The starting design was an 83-residue helical minibinder, modelled against a cysteine methyltransferase from Gammaproteobacteria. The effect of each sequence change was inferred from a predicted complex, so structures and outcomes alike were computed rather than measured.

Target: MVPSASEQNEDSSISREQIIWQVVCTIPPGRVASYSQIARLAGLQGLARFVGRTMSQLPEGSDVPWHRVLKQDGRIAFPPDSNRFLHQKRRLTEEGVLIKNGRVPMSQFRWEP

Starting design: QEEISFAEFVRRTRRLLRRLERSSSPLVRRIARTGLTILGEHLRSRGSAESDRRFREAMDRFFAHFPNARELQRAREEVEREQ

Predicted structure:
């Protein structure tokens, strides 16, 4: 009978999504960040999985540069044969980011604000 | 040149973010705190003229995606007036 806090949770989730988008949009072309780095900057320490989910749910045609967000070890999070993997790899390559065996050398390309 | 020094840019940016941190909007306050975190990360890093230039551009991108343009503009005007 008592309604859940779902509306309040959804508002929090929308709030967190905007903050994540804001941080991701700050990443310069040719630089990358890990999901955990984005989570930390957004005040969402420990919620790297939520960051990944937020990026995967971006609207079609979004200007948010989700392609600049990678796993901590420099891997693209999508399966190697997937269209999303190939798309992200292409966009990173267009920005001059090196990708070798599905990995970006994070010591060279990680965004340091 | 029209650009302010990097030190003055940092002071104005911090002042703007601190003002926004007092917004009545919880979302604006959280975004302002994130901006302060990003600023702190840059200031703790080894700086250079190129790094500082890239940081100015990064902050421009950050504020370009601010969710309440009128509140941001008002806060900018308040900070620029200097009490």
């Amino acid at each position: 009978m008592v309604p859940s806090a779902s509306e309040q949770n959804e508002d929090s989730s929308i709030s967190r999504e905007q903050i994540i988008w804001q941080v991701v949009c700050t990443i310069p072309p040719g630089r990358v960040a890990s999901y955990s780095q984005i989570a930390r900057l957004a005040g969402l320490q420990g919620l790297a999985r939520f960051v990944g989910r937020t990026m995967s749910q971006l609207p079609e045609g979004s200007d948010v540069p989700w392609h600049r967000v990678l796993k901590q070890d420099g891997r693209i999070a999508f399966p190697p044969d997937s269209n999303r993997f190939l798309h992200q790899k292409r966009r990173l390559t267009e920005e001059g980011v090196l990708i070798k065996n599905g990995r970006v050398p994070m010591s060279q390309f990680r965004w340091e604000p | 040149q029209e650009e302010i020094s990097f030190a003055e840019f940092v002071r104005r940016t911090r002042r703007l973010l601190r003002r926004l941190e007092r917004s009545s909007s919880p979302l604006v306050r959280r975004i302002a705190r994130t901006g302060l975190t990003i600023l702190g990360e840059h200031l703790r890093s080894r700086g250079s003229a190129e790094s500082d230039r890239r940081f100015r551009e990064a902050m421009d991108r950050f504020f370009a995606h601010f969710p309440n343009a009128r509140e941001l503009q008002r806060a900018r005007e308040e900070v620029e007036r200097e009490q």

Two binder helices met the target. On helix 2, L27, R30 and I31 lay along target S15, Q18, I19 and Q22. Further along, T34 and I38 met target L41, E41 formed a salt bridge with target R40, and H42 reached target P113. On helix 3, R61 hydrogen-bonded to the backbone of target T26, F62 rested on target Q22, and H65 sat against target C25. Binder R54 lay near a like charge, target R31.

Round 1 introduced R30T, A58H and H65N. On this prediction, they would make binding much weaker. Binder T30 still touched target I19, and N65 kept target C25 but lost the backbone hydrogen bonds to target Q18 and Q22. The larger H58 reached target P28, P113 and W111, while binder R61 came near target R68. Charge repulsion may have offset the added contacts.

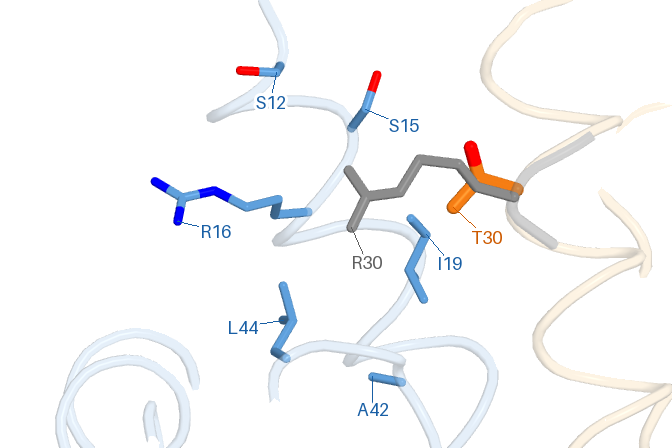
R30T near target S15, R16, I19 and A42, with the old side chain gray, the new one orange and target residues blue. The close-ups each come from a single predicted structure, whose polar contacts are dashed; the text counts only contacts that most of the models share.

In round 2, T34A and F66M made predicted binding essentially no different, and neither was kept. Alanine at binder position 34 gave up the hydrogen bond to the backbone of target L41 and only grazed target I19, V23, L41 and A42. That bond therefore seemed dispensable. In the binder's loop, M66 skimmed target Q22 as phenylalanine had.

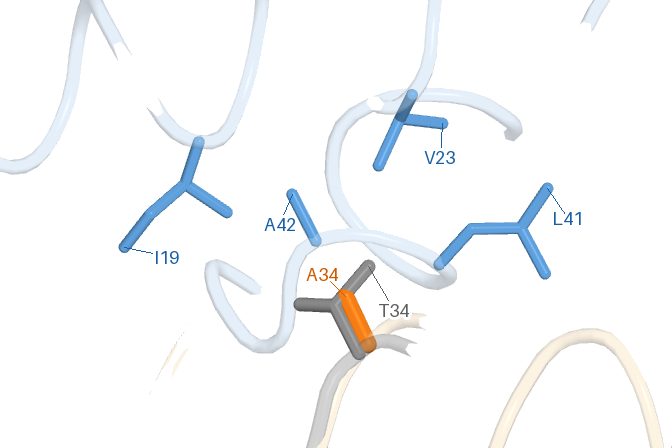
T34A among target I19, V23, L41 and A42.

Bottom line on R30H, E41Q and P67K in round 3: much poorer predicted binding. Binder H30 added a hydrogen bond to the backbone of target A42, but neutral Q41 lost the salt bridge to target R40 and lay against target P113 instead. K67 remained peripheral. Binder L27 also let go of target Q18, suggesting a disturbance along helix 2.

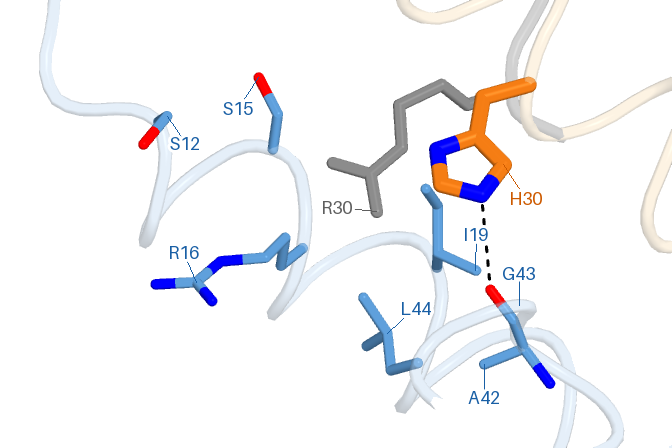
R30H beside target R16, I19 and A42.

Round 4 modified the binder through R30Y and F66L, and its predicted affinity fell. The tyrosine ring spread across target I14, I19 and A42, while L66 only brushed target Q22. Binder L27 lost target S15 and T34 lost its hydrogen bond, so the ring may have gained its contacts at its neighbors' expense.

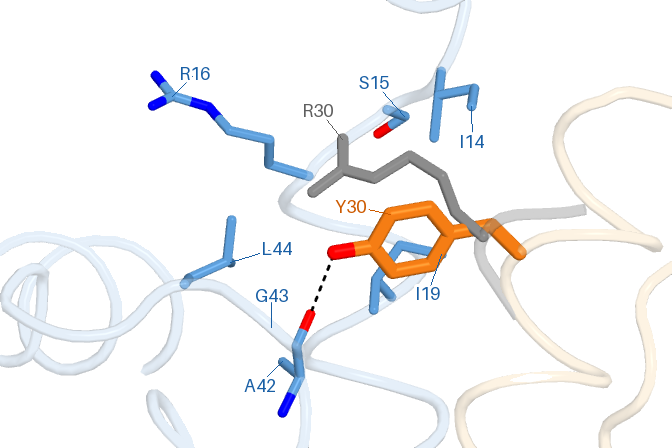
R30Y beside target I14, I19 and A42.

Computationally, the round 5 binder carrying F62M and F66V bound far less favorably than the working design. It could not be placed reliably, leaving no new contacts to read. Binder F62 had rested on target Q22 while F66 hardly reached it, making the loss of the ring at 62 the likelier cause, though the two were not separated.

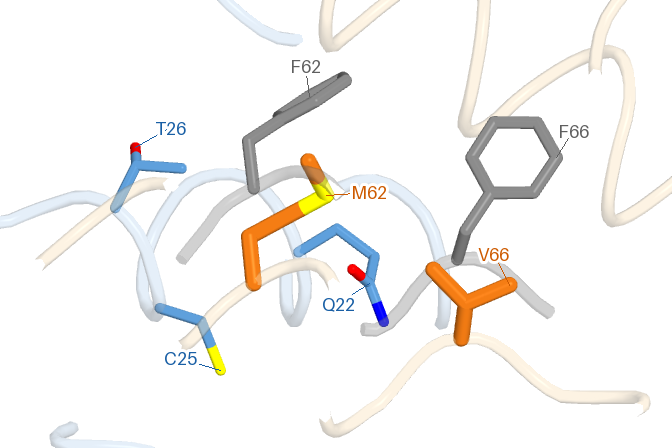
F62M and F66V with target Q22, C25 and T26.

In round 6, R61D and F62L were strongly unfavorable for predicted binding. The binder's position was again uncertain. Arginine at 61 had donated a hydrogen bond to the backbone of target T26 and leaned on target P28. A short, negative aspartate could hardly do either, and leucine lacked the flat face that F62 had offered target Q22.

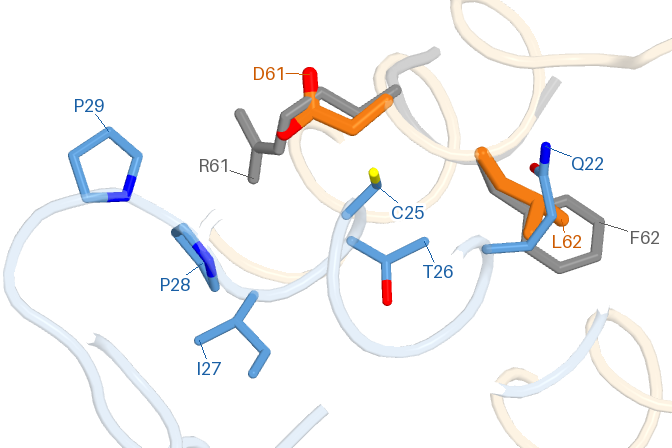
R61D and F62L with target Q22, T26 and P28.

Round 7 brought E41W and S45M, which on this prediction would weaken binding greatly. Binder W41 traded target R40 and L41 for P113, and M45, in the following loop, reached target E112. The binder shifted, and its L27 moved from target S15 and Q18 to I14. The added bulk may have pushed helix 2 out of place.

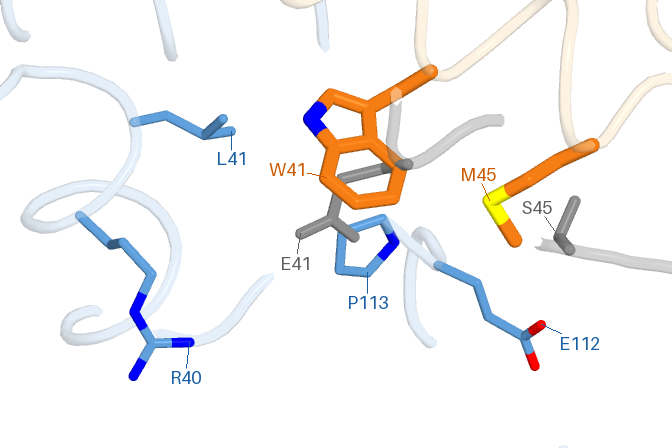
E41W and S45M near target R40, L41, E112 and P113.

H42V and H65V, in round 8, made modelled binding much weaker. The valines still touched target P113 and C25, respectively, but the hydrogen bonds at both positions vanished, as did that of binder T34. Valine is short, branches close to the backbone and favors helices only weakly, any of which could have mattered.

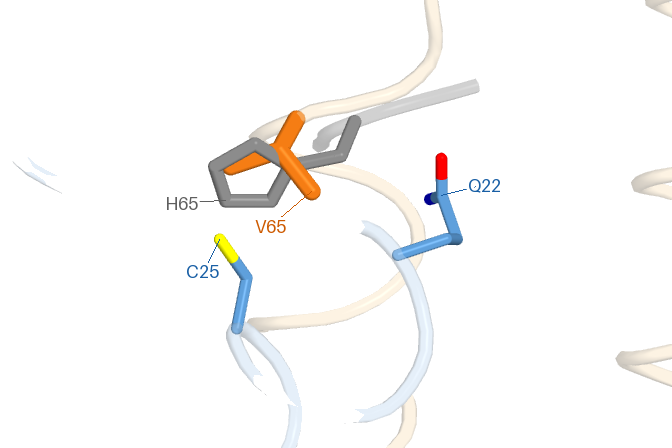
H65V beside target Q22 and C25.

Bottom line on round 9, with I38F and E41Y: far poorer predicted binding. No dependable arrangement of the complex emerged. Both original binder residues had lain against target L41, one helical turn apart. Two aromatic rings may have overfilled that space, and tyrosine could not replace the charge pairing with target R40.

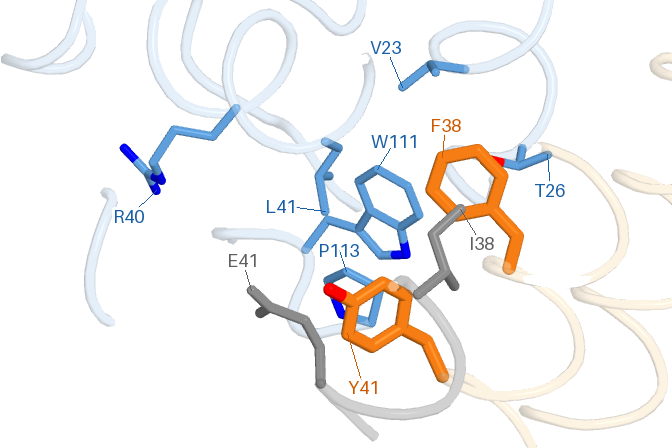
I38F and E41Y near target R40, L41 and W111.

Round 10 altered the binder through H42M, R61F and P67G, and its expected affinity dropped sharply. The prediction did not settle on a placement. Neither methionine nor phenylalanine could offer side-chain hydrogen bonds to the backbone of target P113 or T26, and glycine probably loosened the binder's loop.

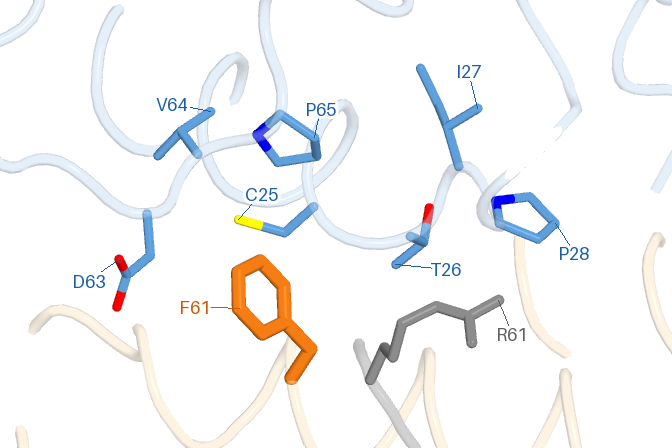
R61F near target C25, T26, I27 and P28.

Computationally, the binder carrying E41M, A58V and H65N in round 11 bound comparably to the working design, which stayed unchanged. Binder M41 exchanged target R40 and L41 for P113, V58 made only glancing contacts, and N65 kept target C25. Binder R61 settled against target C25 and T26, perhaps compensating. The salt bridge was thus not indispensable, and H65N alone seemed unlikely to explain round 1.

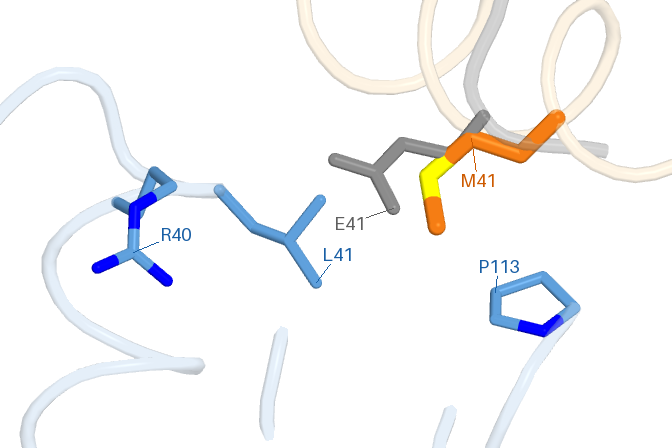
E41M near target R40, L41 and P113.

In round 12, H42F, A58I and R61I were highly unfavorable for modelled binding. Binder F42 stayed on target P113 without a hydrogen bond, and I58 pressed against target T26, P28 and W111. I61 lost the arginine's hydrogen bond and scarcely reached target C25 and T26. As in round 1, more contact from position 58 came with a worse result.

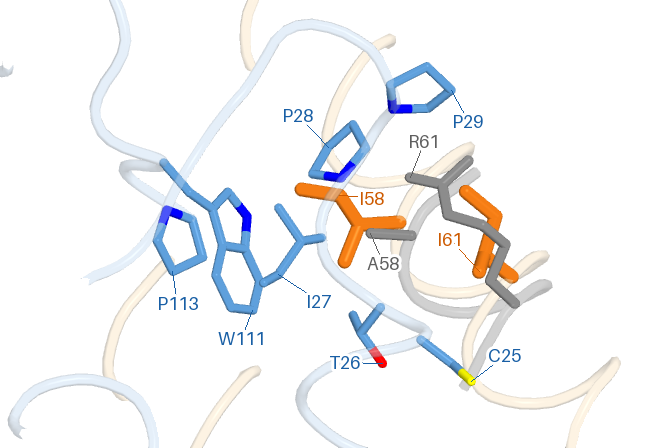
R61I and A58I near target C25, T26, P28 and W111.

Round 13 combined T34A and A58G. On this prediction, they would make binding stronger, and both entered the working design. Neither small residue made more than light contact, but binder I31 gained target I19, I38 gained target V23, and R61 added a hydrogen bond to the backbone of target C25. Trimming both helices may have let them sit closer. T34A had brought no gain alongside F66M, which pointed to A58G or the combination.

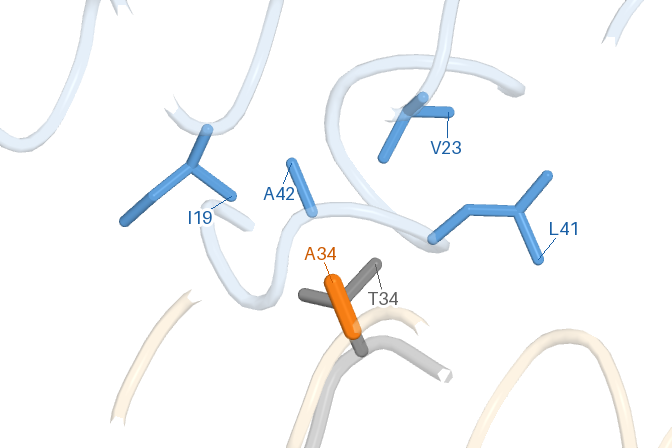
T34A facing target I19, V23, L41 and A42.

In round 14, Q1N, R54A and H65L made predicted binding stronger, and all three were carried forward. Binder position 1 had no consistent target contact before or after. R54A removed a positive charge near target R31 and left a methyl group against target P28. L65 gave up a hydrogen bond that histidine had by then formed with target D63, but extended its contact from target C25 to W21 and Q22. Less repulsion and better nonpolar burial were both plausible contributors.

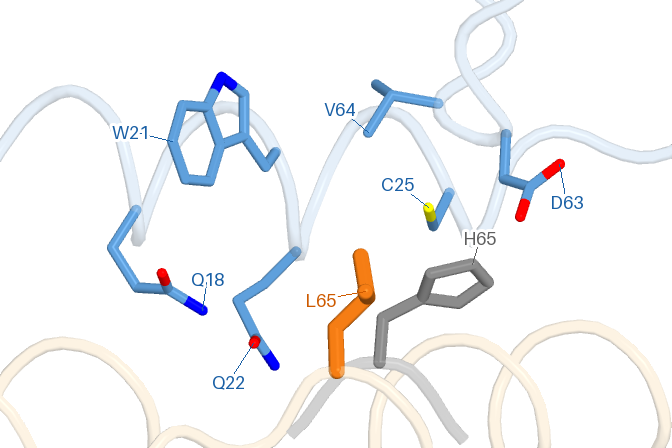
H65L among target Q18, W21, Q22, C25 and D63.

Bottom line on H42Y and L65E in round 15: much poorer computed binding. Binder Y42 touched target P113 as histidine had. E65 lost target W21 and placed a carboxylate, costly to strip of water, against target C25. Binder R61 also lost its hydrogen bond to target T26. The result was consistent with position 65 preferring an uncharged side chain.

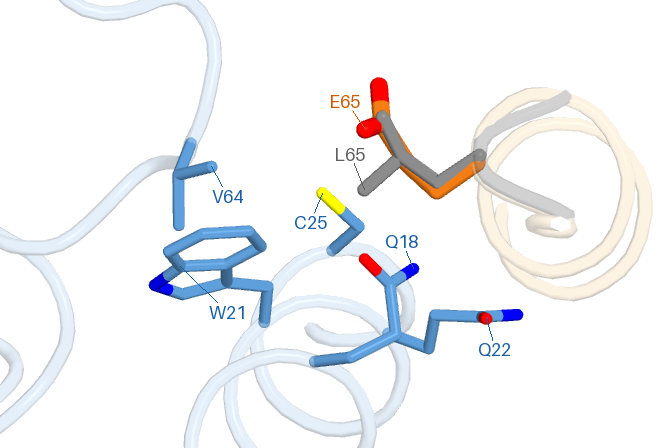
L65E near target W21, Q22 and C25.

Round 16 changed the binder through I38V and F62V, and its predicted affinity fell steeply. The resulting placement was too uncertain to interpret. In the working design, binder I38 had fitted against target V23, T26 and W111, and F62 against target Q22. Shortening both probably left gaps in the middle of the interface.

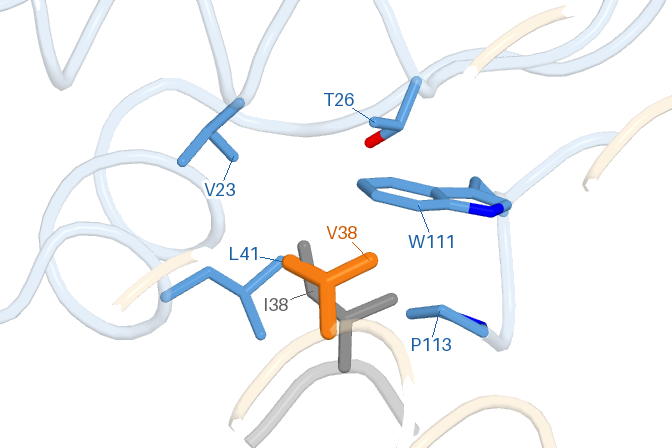
I38V near target V23, T26 and W111.

Computationally, the binder carrying L27G and F66L in round 17 bound less favorably than the working design. Glycine surrendered the leucine's contacts with target S15, Q18 and I19. Binder position 66 lost a backbone hydrogen bond to target Q22, and L65 slipped off target W21. F66L had also featured in the decline of round 4, so L27G could not take all the blame.

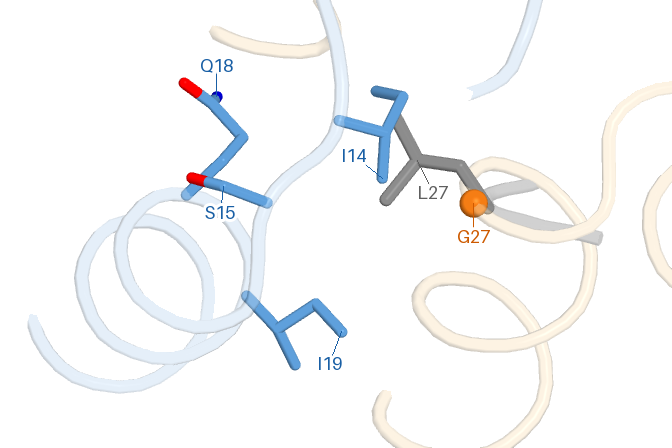
L27G near target I14, S15, Q18 and I19.

In round 18, R30I and F62Q were very unfavorable for predicted binding. Binder I30 kept target I19, and Q62 touched target Q22 and T26, but position 62 lost its backbone hydrogen bond. Binder T37 left target L41, and R61 lost its contact with target C25 and its bond to target T26. The phenyl ring may have helped hold these neighbors in place.

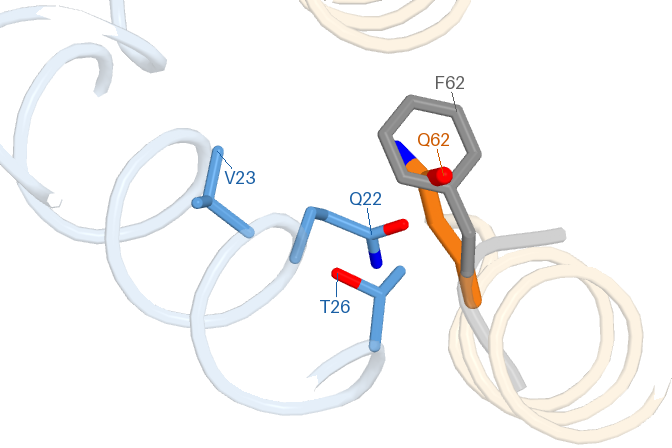
F62Q beside target Q22, V23 and T26.

The best design overall came from round 14 and carried Q1N, T34A, R54A, A58G and H65L. It was predicted to bind far better than the start, with a confidently modelled interface.

Final design: NEEISFAEFVRRTRRLLRRLERSSSPLVRRIARAGLTILGEHLRSRGSAESDRAFREGMDRFFALFPNARELQRAREEVEREQ

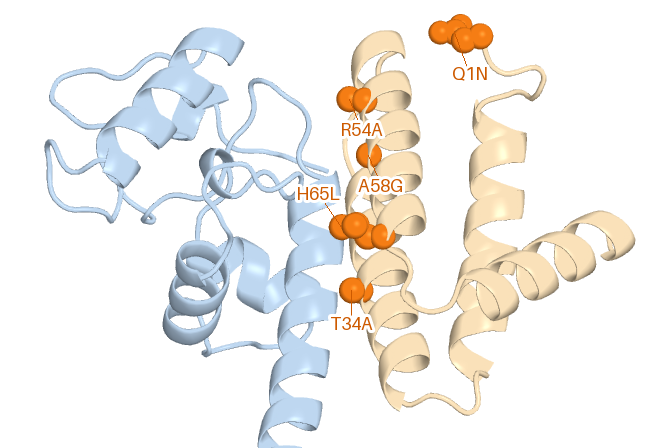
The final complex, with the target pale blue, the binder pale orange and side chains that differ from the start as orange spheres.

The predictions favored a close, largely nonpolar fit along the target helix bearing I19, Q22 and C25. Binder L27, I31, I38 and L65 supplied medium-sized aliphatic side chains, with I38 reaching target V23, T26 and W111, and L65 covering target W21 and C25. The ring of binder F62 lay on target Q22, while R61 hydrogen-bonded to the target backbone from C25 to I27. Every variant replacing binder R30, I38, H42, R61 or F62 fared worse, though always alongside other mutations. Binder E41 paired with target R40, but methionine was tolerated there in one combination.

The predictions also favored small residues at binder positions 34, 54 and 58. They argued against positive charge near target R31, a carboxylate at binder position 65, large side chains at 58, and aromatic bulk at 38, 41 or 42. Extra contact at one position was a poor guide, and the favored designs left room for both helices to sit against the target.